Designing a minibinder against a DUF4065 domain protein

The target is a DUF4065 domain-containing protein from an unclassified Nitrosopumilus, and the sequence here may be just one of its domains. Its binding site spans helices and loops, mixing aromatic, aliphatic and positively charged side chains.

Target sequence: MTASDYPNLLFILQDLTIGGRTRIQKYGFQIYQHYKDELQEHDFYSDWKPYHFGPYSQRLAVDLSSAVDHGYIQVDDGMNEDSKYKQYCLGIKGRNAYRSLLADNPFLNDIHELLVSLQRQSLMKILKQIYLDYPQYTVQSQIKHKITD

Starting binder, 94 residues: SDAEELIEALEELMADAFGSDPDDRELFYAFLQELRKQPRSSSSSSSSGSSSSRIRRLAARLIRRLSSSSGGVSAEERELFEQMIQSVLDVLAA

Co-folded model of the target and the binder:
């Protein structure tokens, strides 16, 4: 059993193919909001800040780019005449690590149910729901504290 | 880059928002093509106004198409989409 270099990406990608970096970010955010207590020992992505398209984790973005560069995550552009966006999934090394993680952490099945539900929704619907549930992440209105000290 | 991430996010959103209407897809594709030209413009001196003007005209046409509801997008989703387009335009103008 090999230690994972990107353990928190396993919670997000699992056995799924996810269509774009924006979806991956929003899935990570929803996992954090619903399961941060269960993921406490894993130091899951917690650095969520408002950005142009809702909550954004720089840690996740860095990990994702690094995992792609090292072949841990596969990116498939596919020849899809209806779509021009990339598809992300775990590579062989990531899939082996995921199987081990699932065996040790059955609560991943609950996260998987959340992810399957998100996969059925359009990205616009996901973003709309995030803004309704977490209005502090709308645009750049997060900087409401004035220089009041 | 921030611009590339935002353009990719827009592509994802537009693929979901516009159905199979050929006119909507042609407009959507033209808009993305113009956006992608901005990051690679070698004439990045102060005179790139014609490309910026075309981008804004295409964006206005896209917003009007979403407003007609022909793409099956809710009014709330259309407003969010407009904000996202404007955010990308703001980043590209900086």
């Amino acid at each position: 059993m090999t230690a994972s270099d990107y353990p928190n990406l396993l919670f997000i990608l699992q056995d799924l193919t996810i269509g774009g970096r924006t979806r991956i970010q929003k899935y990570g955010f929803q996992i954090y909001q619903h399961y941060k207590d269960e993921l406490q020992e894993h130091d899951f992505y917690s650095d969520w800040k408002p950005y142009h398209f809702g909550p954004y984790s720089q840690r996740l973005a860095v990990d994702l780019s690094s995992a792609v560069d090292h072949g841990y995550i596969q990116v498939d552009d596919g020849m899809n005449e209806d779509s021009k966006y990339k598809q992300y999934c775990l590579g062989i090394k990531g899939r082996n690590a995921y199987r081990s993680l699932l065996a040790d952490n059955p609560f991943l099945n609950d996260i998987h149910e959340l992810l399957v539900s998100l996969q059925r929704q359009s990205l616009m619907k996901i973003l709309k729901q995030i803004y309704l549930d977490y209005p502090q992440y709308t645009v750049q209105s997060q900087i409401k504290h004035k220089i009041t000290d | 880059s921030d611009a590339e991430e935002l353009i990719e996010a827009l592509e994802e959103l537009m693929a979901d928002a516009f159905g199979s209407d050929p006119d909507d897809r042609e407009l959507f594709y033209a808009f993305l093509q113009e956006l992608r030209k901005q990051p690679r413009s070698s004439s990045s001196s102060s005179s790139s106004g014609s490309s910026s003007s075309r981008i804004r005209r295409l964006a206005a046409r896209l917003i009007r198409r979403l407003s007609s509801s022909s793409g099956g997008v809710s009014a709330e989703e259309r407003e969010l989409f407009e904000q996202m387009i404007q955010s990308v335009l703001d980043v590209l103008a900086a």

The binder's first helix lies along target Arg21, Thr22, Arg23 and Phe53, while its fourth meets target Met124, Leu127 and Lys128. All structures and outcomes here are computed, not measured, so real binding may differ. Each mutant carries several binder changes and is compared with the reference, the best design so far.

What comes of changing alanine 9 to valine, glutamate 11 to leucine and glutamate 12 to glutamine? The mutant ranks far worse, with no reliable pose. In the reference's first helix, Ala9 rests on target Phe53, Glu11 hydrogen-bonds to the backbone of target Lys84, and Glu12 bonds to target Arg21 and Thr22. Weaker polar pairing or crowding could be responsible.

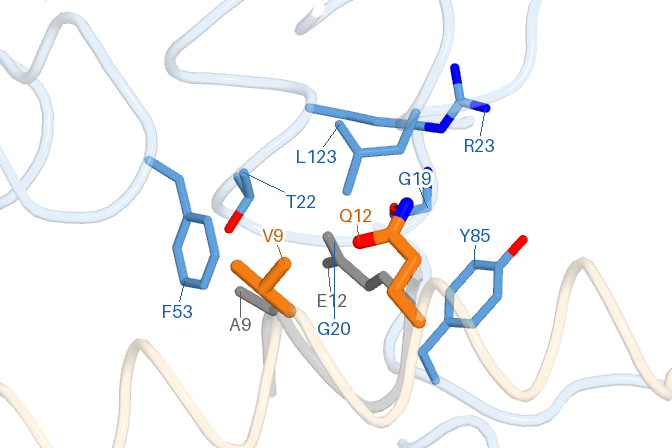
Glutamate 12 to glutamine and alanine 9 to valine near target Thr22 and Phe53, with old side chains gray, new ones orange and target residues blue. Throughout, dashed lines are the polar contacts of just the one model drawn; the text goes by what most predictions agree on, which may be fewer bonds.

How about aspartate 16 to glutamine, arginine 25 to asparagine and leucine 80 to lysine? Predicted affinity falls sharply, and the binder cannot be placed with confidence. The changes remove the charges that pair with target Arg23 and Asp82, and put a positive charge where leucine lay against target Met124 and Lys128.

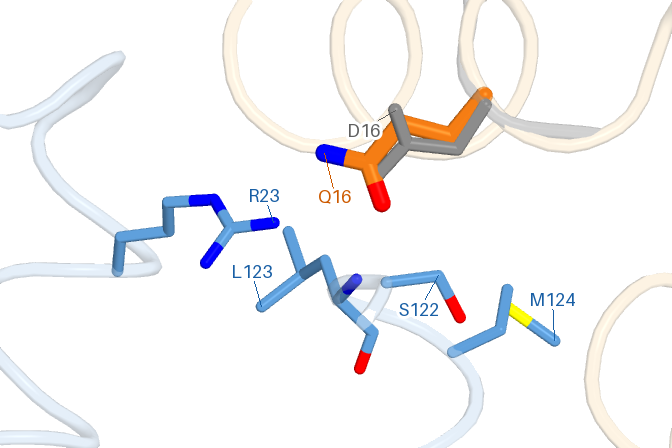
Aspartate 16 to glutamine, overlaid on the reference pose, beside target Arg23 and Leu123.

What follows from aspartate 2 to asparagine, leucine 6 to phenylalanine, aspartate 16 to asparagine and valine 88 to threonine? This mutant is far inferior by the score, and its pose is uncertain. Asparagine keeps the shape of binder Asp16 but cannot form its salt bridge to target Arg23. Extra bulk at position 6, beside target His52 and Phe53, may also matter.

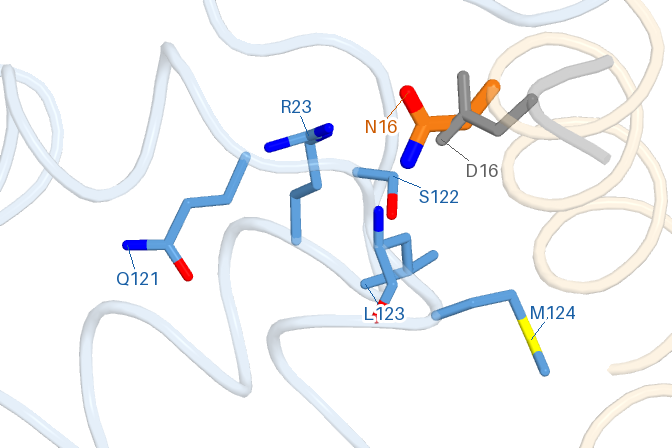
Aspartate 16 to asparagine, overlaid on the reference pose, near target Arg23 and Ser122.

What if the changes are glutamate 5 to valine, leucine 6 to isoleucine and glutamate 12 to serine? They are computed to be strongly unfavorable, and no dependable pose emerges. Valine cannot reproduce the hydrogen bond from binder Glu5 to target Tyr56, and serine may be too short to reach the backbone of target Arg21.

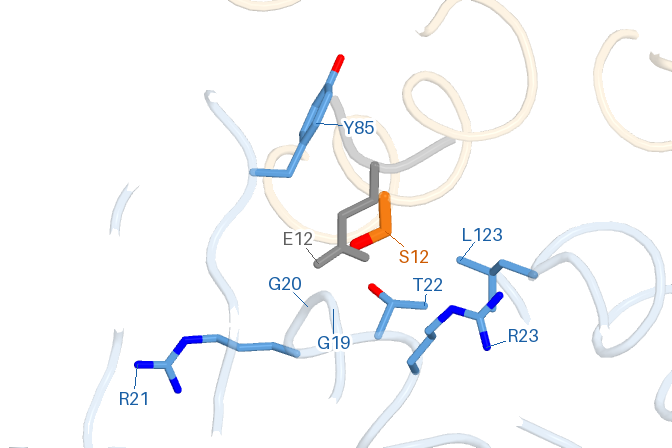
Glutamate 12 to serine beside target Gly20, Arg21 and Thr22.

How do glutamate 8 to aspartate, glutamate 12 to glutamine and tyrosine 29 to tryptophan fare? They rank far worse, leaving the binding mode unresolved. In the reference, binder Glu8 pairs with target Arg21, and Tyr29 on the second helix only grazes target Lys84. Losing the charge at position 12 is a plausible cause, since carboxylates accept hydrogen bonds more strongly than amides.

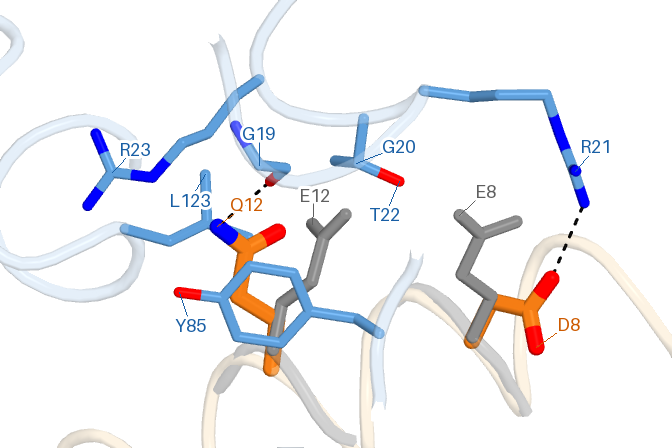
Glutamate 12 to glutamine and glutamate 8 to aspartate near target Arg21 and Thr22.

What happens with glutamate 8 to aspartate, glutamate 12 to aspartate, alanine 17 to isoleucine and methionine 84 to leucine? Predicted affinity falls. Binder Asp12 bonds to the backbone of target Arg21 and Thr22, but the pose shifts and position 8 loses its salt bridge. Binder Leu84 keeps target Phe53 while trading Leu127 for Ile143, and binder Ile17 makes no lasting contact.

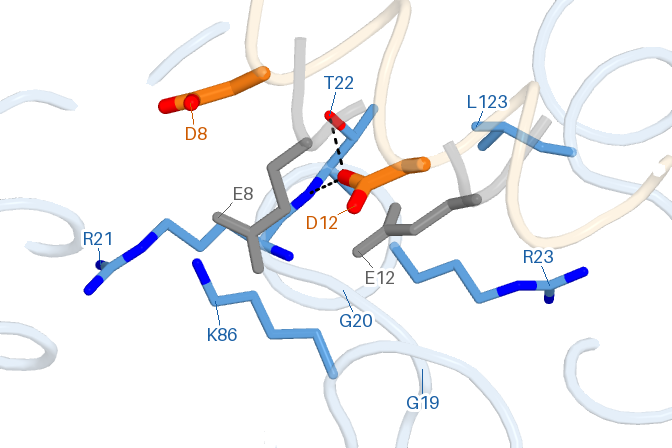
Glutamates 8 and 12 to aspartate beside target Gly20, Arg21 and Thr22.

And glutamate 12 to asparagine with leucine 80 to glutamine? The mutant ranks worse. Binder Asn12 still touches target Gly20 but lacks glutamate's hydrogen bonds, and polar Gln80 only brushes target Met124. The binder shifts and its Asp16 loses the salt bridge to target Arg23, suggesting that the replaced residues help hold it in register.

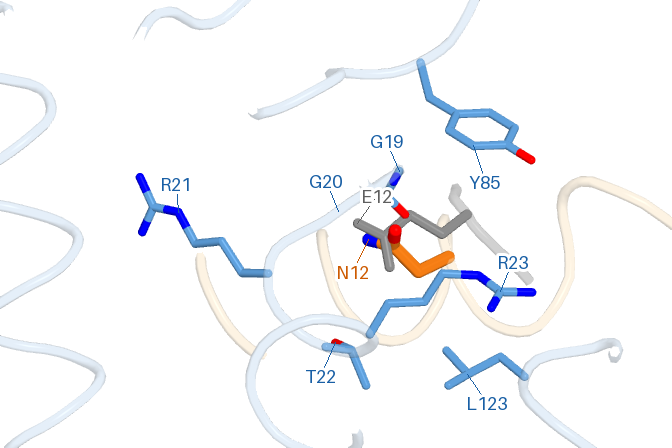
Glutamate 12 to asparagine near target Gly20, Thr22 and Arg23.

What is the effect of leucine 13 to asparagine, tyrosine 29 to tryptophan and glutamine 83 to arginine? Predicted affinity drops steeply, with no trustworthy pose. Binder Leu13 sits among target Phe53, Leu123 and Met124, where burying an amide is probably costly. The other two positions have little or no target contact in the reference.

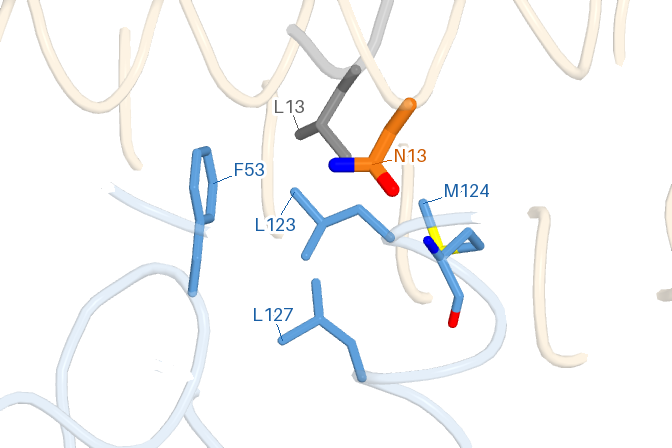
Leucine 13 to asparagine among target Phe53, Leu123 and Met124.

Where do aspartate 2 to proline and alanine 9 to glutamine lead? The mutant ranks better and replaces the starting design as the reference. Binder Pro2 gives up a hydrogen bond to target Tyr51, which binder Leu6 now touches, while Gln9 stays on target Phe53. Proline often suits the start of a helix and glutamine offers more surface, but the contacts do not clearly explain the gain.

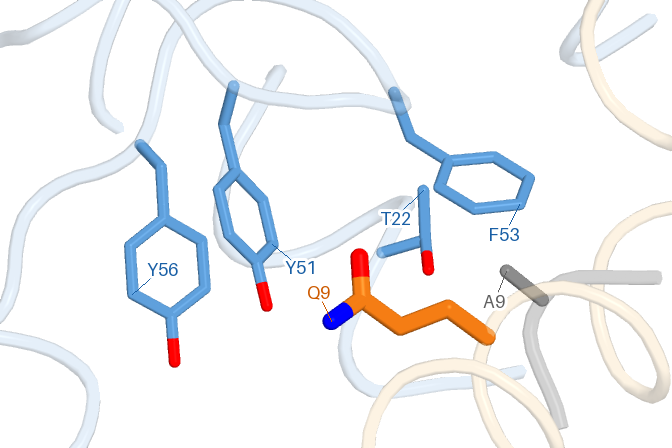
Alanine 9 to glutamine near target Tyr51, Phe53 and Tyr56.

What about glutamate 8 to aspartate, glutamate 12 to aspartate and methionine 84 to phenylalanine? Predicted affinity rises, and all three are carried forward. Binder Asp8 pairs with target Arg21, and Asp12 bonds to the backbone of target Arg21 and Thr22. Binder Phe84 keeps target Phe53 and Leu127 and adds Met124 and Tyr131. The same aspartates appeared in a losing mutant, so the ring's fuller fit in this nonpolar patch may be the difference, though it is not tested alone.

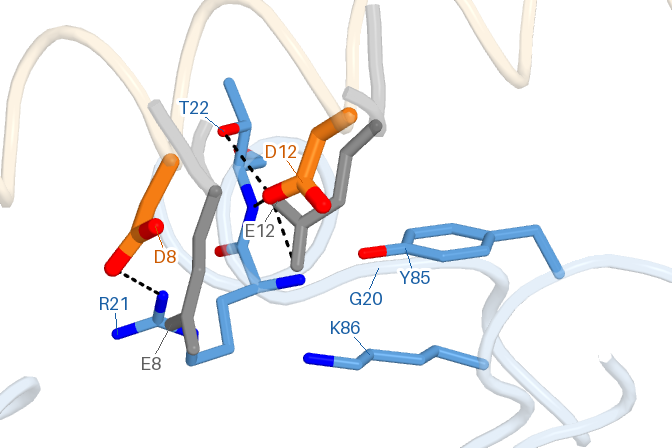
Glutamates 8 and 12 to aspartate near target Arg21, Thr22 and Lys86.

How does the binder take glutamate 5 to aspartate, leucine 13 to isoleucine and serine 87 to alanine? The result is far inferior by the score. The shorter binder Asp5 loses its bonds to target Arg21 and Tyr56, and binder Asp8 loses its salt bridge too. Binder Ile13 retains its nonpolar neighbors and Ala87 gives up only a glancing contact, so the broken polar network seems the likelier cause.

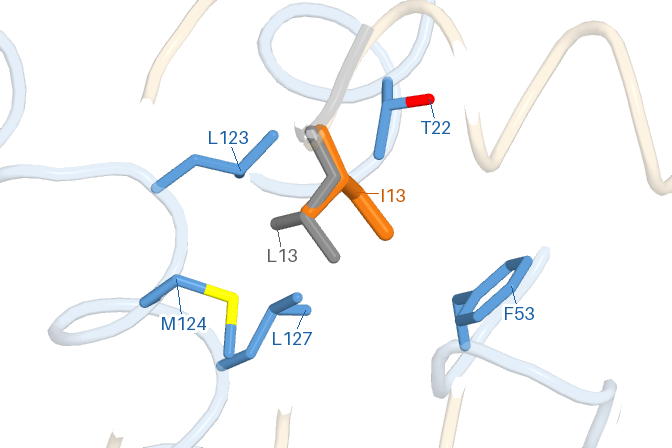
Leucine 13 to isoleucine among target Phe53, Leu123, Met124 and Leu127.

What do leucine 6 to methionine, alanine 15 to tyrosine, glutamine 33 to lysine and valine 73 to leucine bring? They are computed to be favorable, giving a new reference. Binder Met6 stays on target His52 and Phe53, and binder Tyr15 offers a ring to target Tyr85. Leu73, in a binder loop, newly reaches target Met124, while binder Lys33 has no steady partner. Added nonpolar surface may account for the gain.

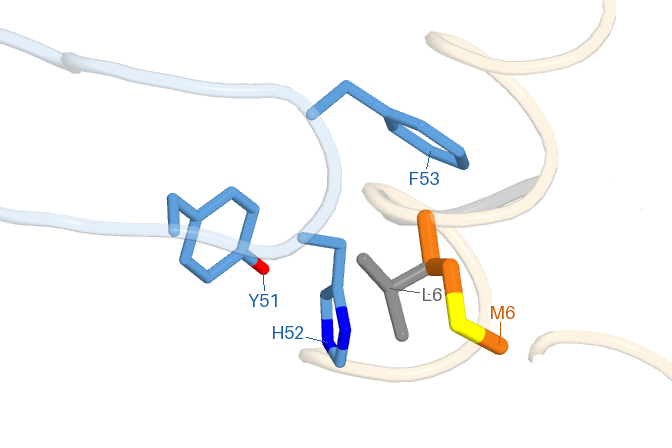
Leucine 6 to methionine beside target Tyr51, His52 and Phe53.

What results from aspartate 12 to glutamate, leucine 13 to glutamate and alanine 94 to glutamate? The mutant ranks far worse and has no convincing pose. Glutamate served at position 12 in earlier references, and position 94 lies off the interface. Suspicion therefore falls on burying a charge at position 13, against target Phe53 and Leu123.

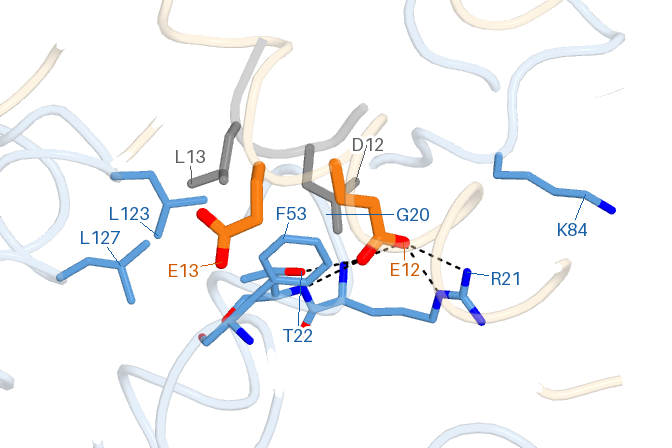
Aspartate 12 and leucine 13 to glutamate near target Thr22, Phe53 and Leu123.

How about glutamine 9 to isoleucine, aspartate 12 to lysine, aspartate 16 to tryptophan and arginine 25 to leucine? Predicted affinity falls a long way, and the placement becomes uncertain. The acids facing target Arg21, Thr22 and Arg23 give way to a positive charge and a bulky ring, both probably ill suited to this basic stretch.

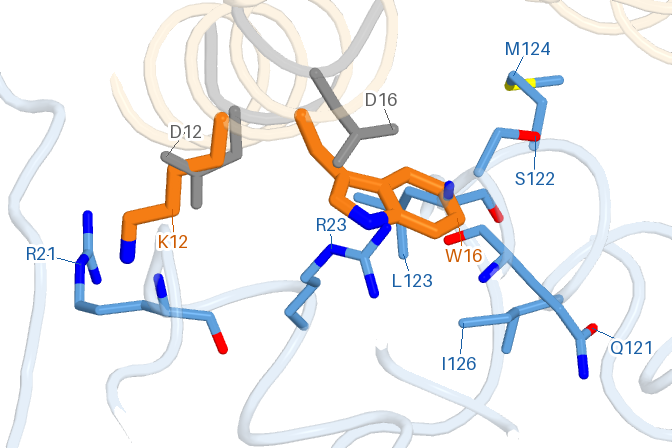
Aspartate 16 to tryptophan and aspartate 12 to lysine, overlaid on the reference pose, near target Arg21 and Arg23.

What comes of serine 20 to lysine with glutamate 76 to aspartate? The ranking is about the same, and the reference is kept. Binder Lys20 sits in a loop without steady target contact. Binder Asp76 still touches target Lys128 but loses the salt bridge, hinting that this pairing contributes little.

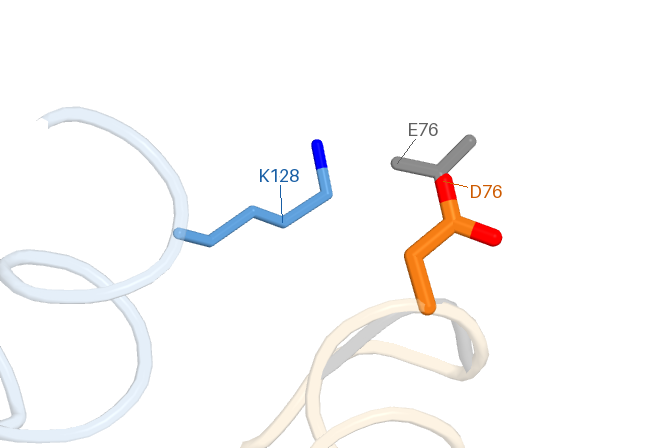
Glutamate 76 to aspartate beside target Lys128.

What happens with proline 2 to asparagine, glutamate 5 to aspartate, leucine 13 to arginine and glutamate 77 to aspartate? The set is computed to be very unfavorable, with no credible pose. Arginine probably fits poorly against nonpolar target Phe53 and Leu123. Shortening the acids that reach target Arg21 and Lys125 may add to the cost.

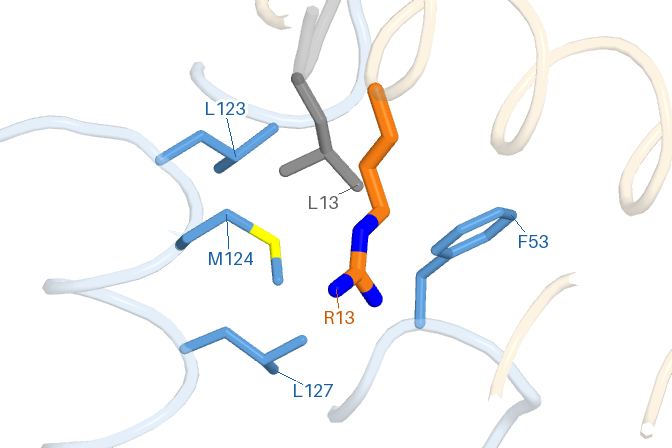
Leucine 13 to arginine among target Phe53, Leu123 and Leu127.

How do tyrosine 15 to lysine, glutamate 76 to aspartate, glutamate 77 to threonine and aspartate 90 to glutamate fare? They rank far worse. Binder Lys15 still meets target Tyr85, binder Asp76 pairs with target Lys128, and binder Glu90 has no steady contact. Binder Thr77 leaves target Met124 and Lys125 to hydrogen-bond with Lys128. The pose shifts and the first helix loses contacts with target Tyr51, Ser83 and Lys84, which may outweigh the new bonds.

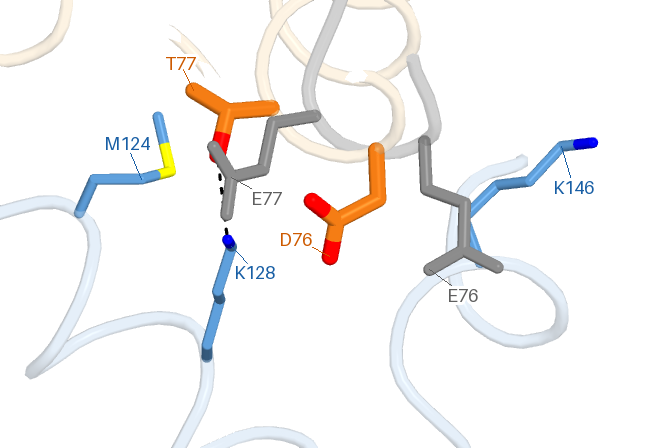
Glutamate 77 to threonine and glutamate 76 to aspartate near target Met124 and Lys128, with the old binder overlaid on the new pose.

The best design overall ranks far better than the start and has a confidently predicted interface. It carries Pro2, Met6, Asp8, Gln9, Asp12, Tyr15, Lys33, Leu73 and Phe84.

Final sequence: SPAEEMIDQLEDLMYDAFGSDPDDRELFYAFLKELRKQPRSSSSSSSSGSSSSRIRRLAARLIRRLSSSSGGLSAEERELFEQFIQSVLDVLAA

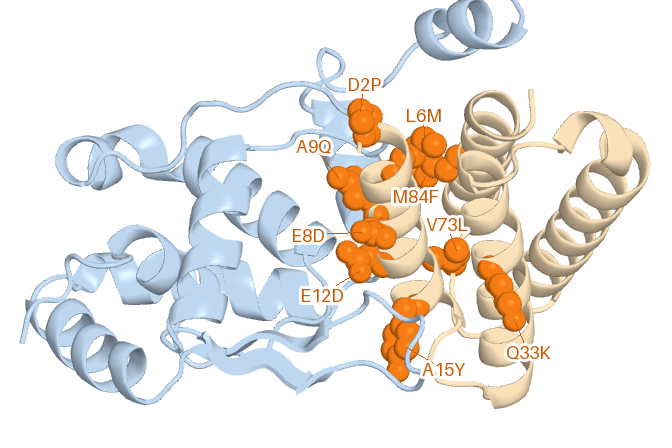
The final complex, with the target pale blue, the binder pale orange and side chains that differ from the start as orange spheres.

The predictions favor an acidic stripe on the binder's first helix: Glu5 and Asp8 for target Arg21, Asp12 for the backbone of target Arg21 and Thr22, and Asp16 for target Arg23. Beside it they favor close packing, with binder Met6, Gln9, Leu10, Leu13 and Phe84 around target Phe53, binder Leu73, Leu80 and Phe81 on target Met124, and binder Tyr15 on target Tyr85.

They disfavor mutants that remove the acid at binder position 12 or 16, shorten Glu5 or Glu77, or put polar or charged side chains at 13 or 80. Because the changes always come in groups, each of these preferences is an inference.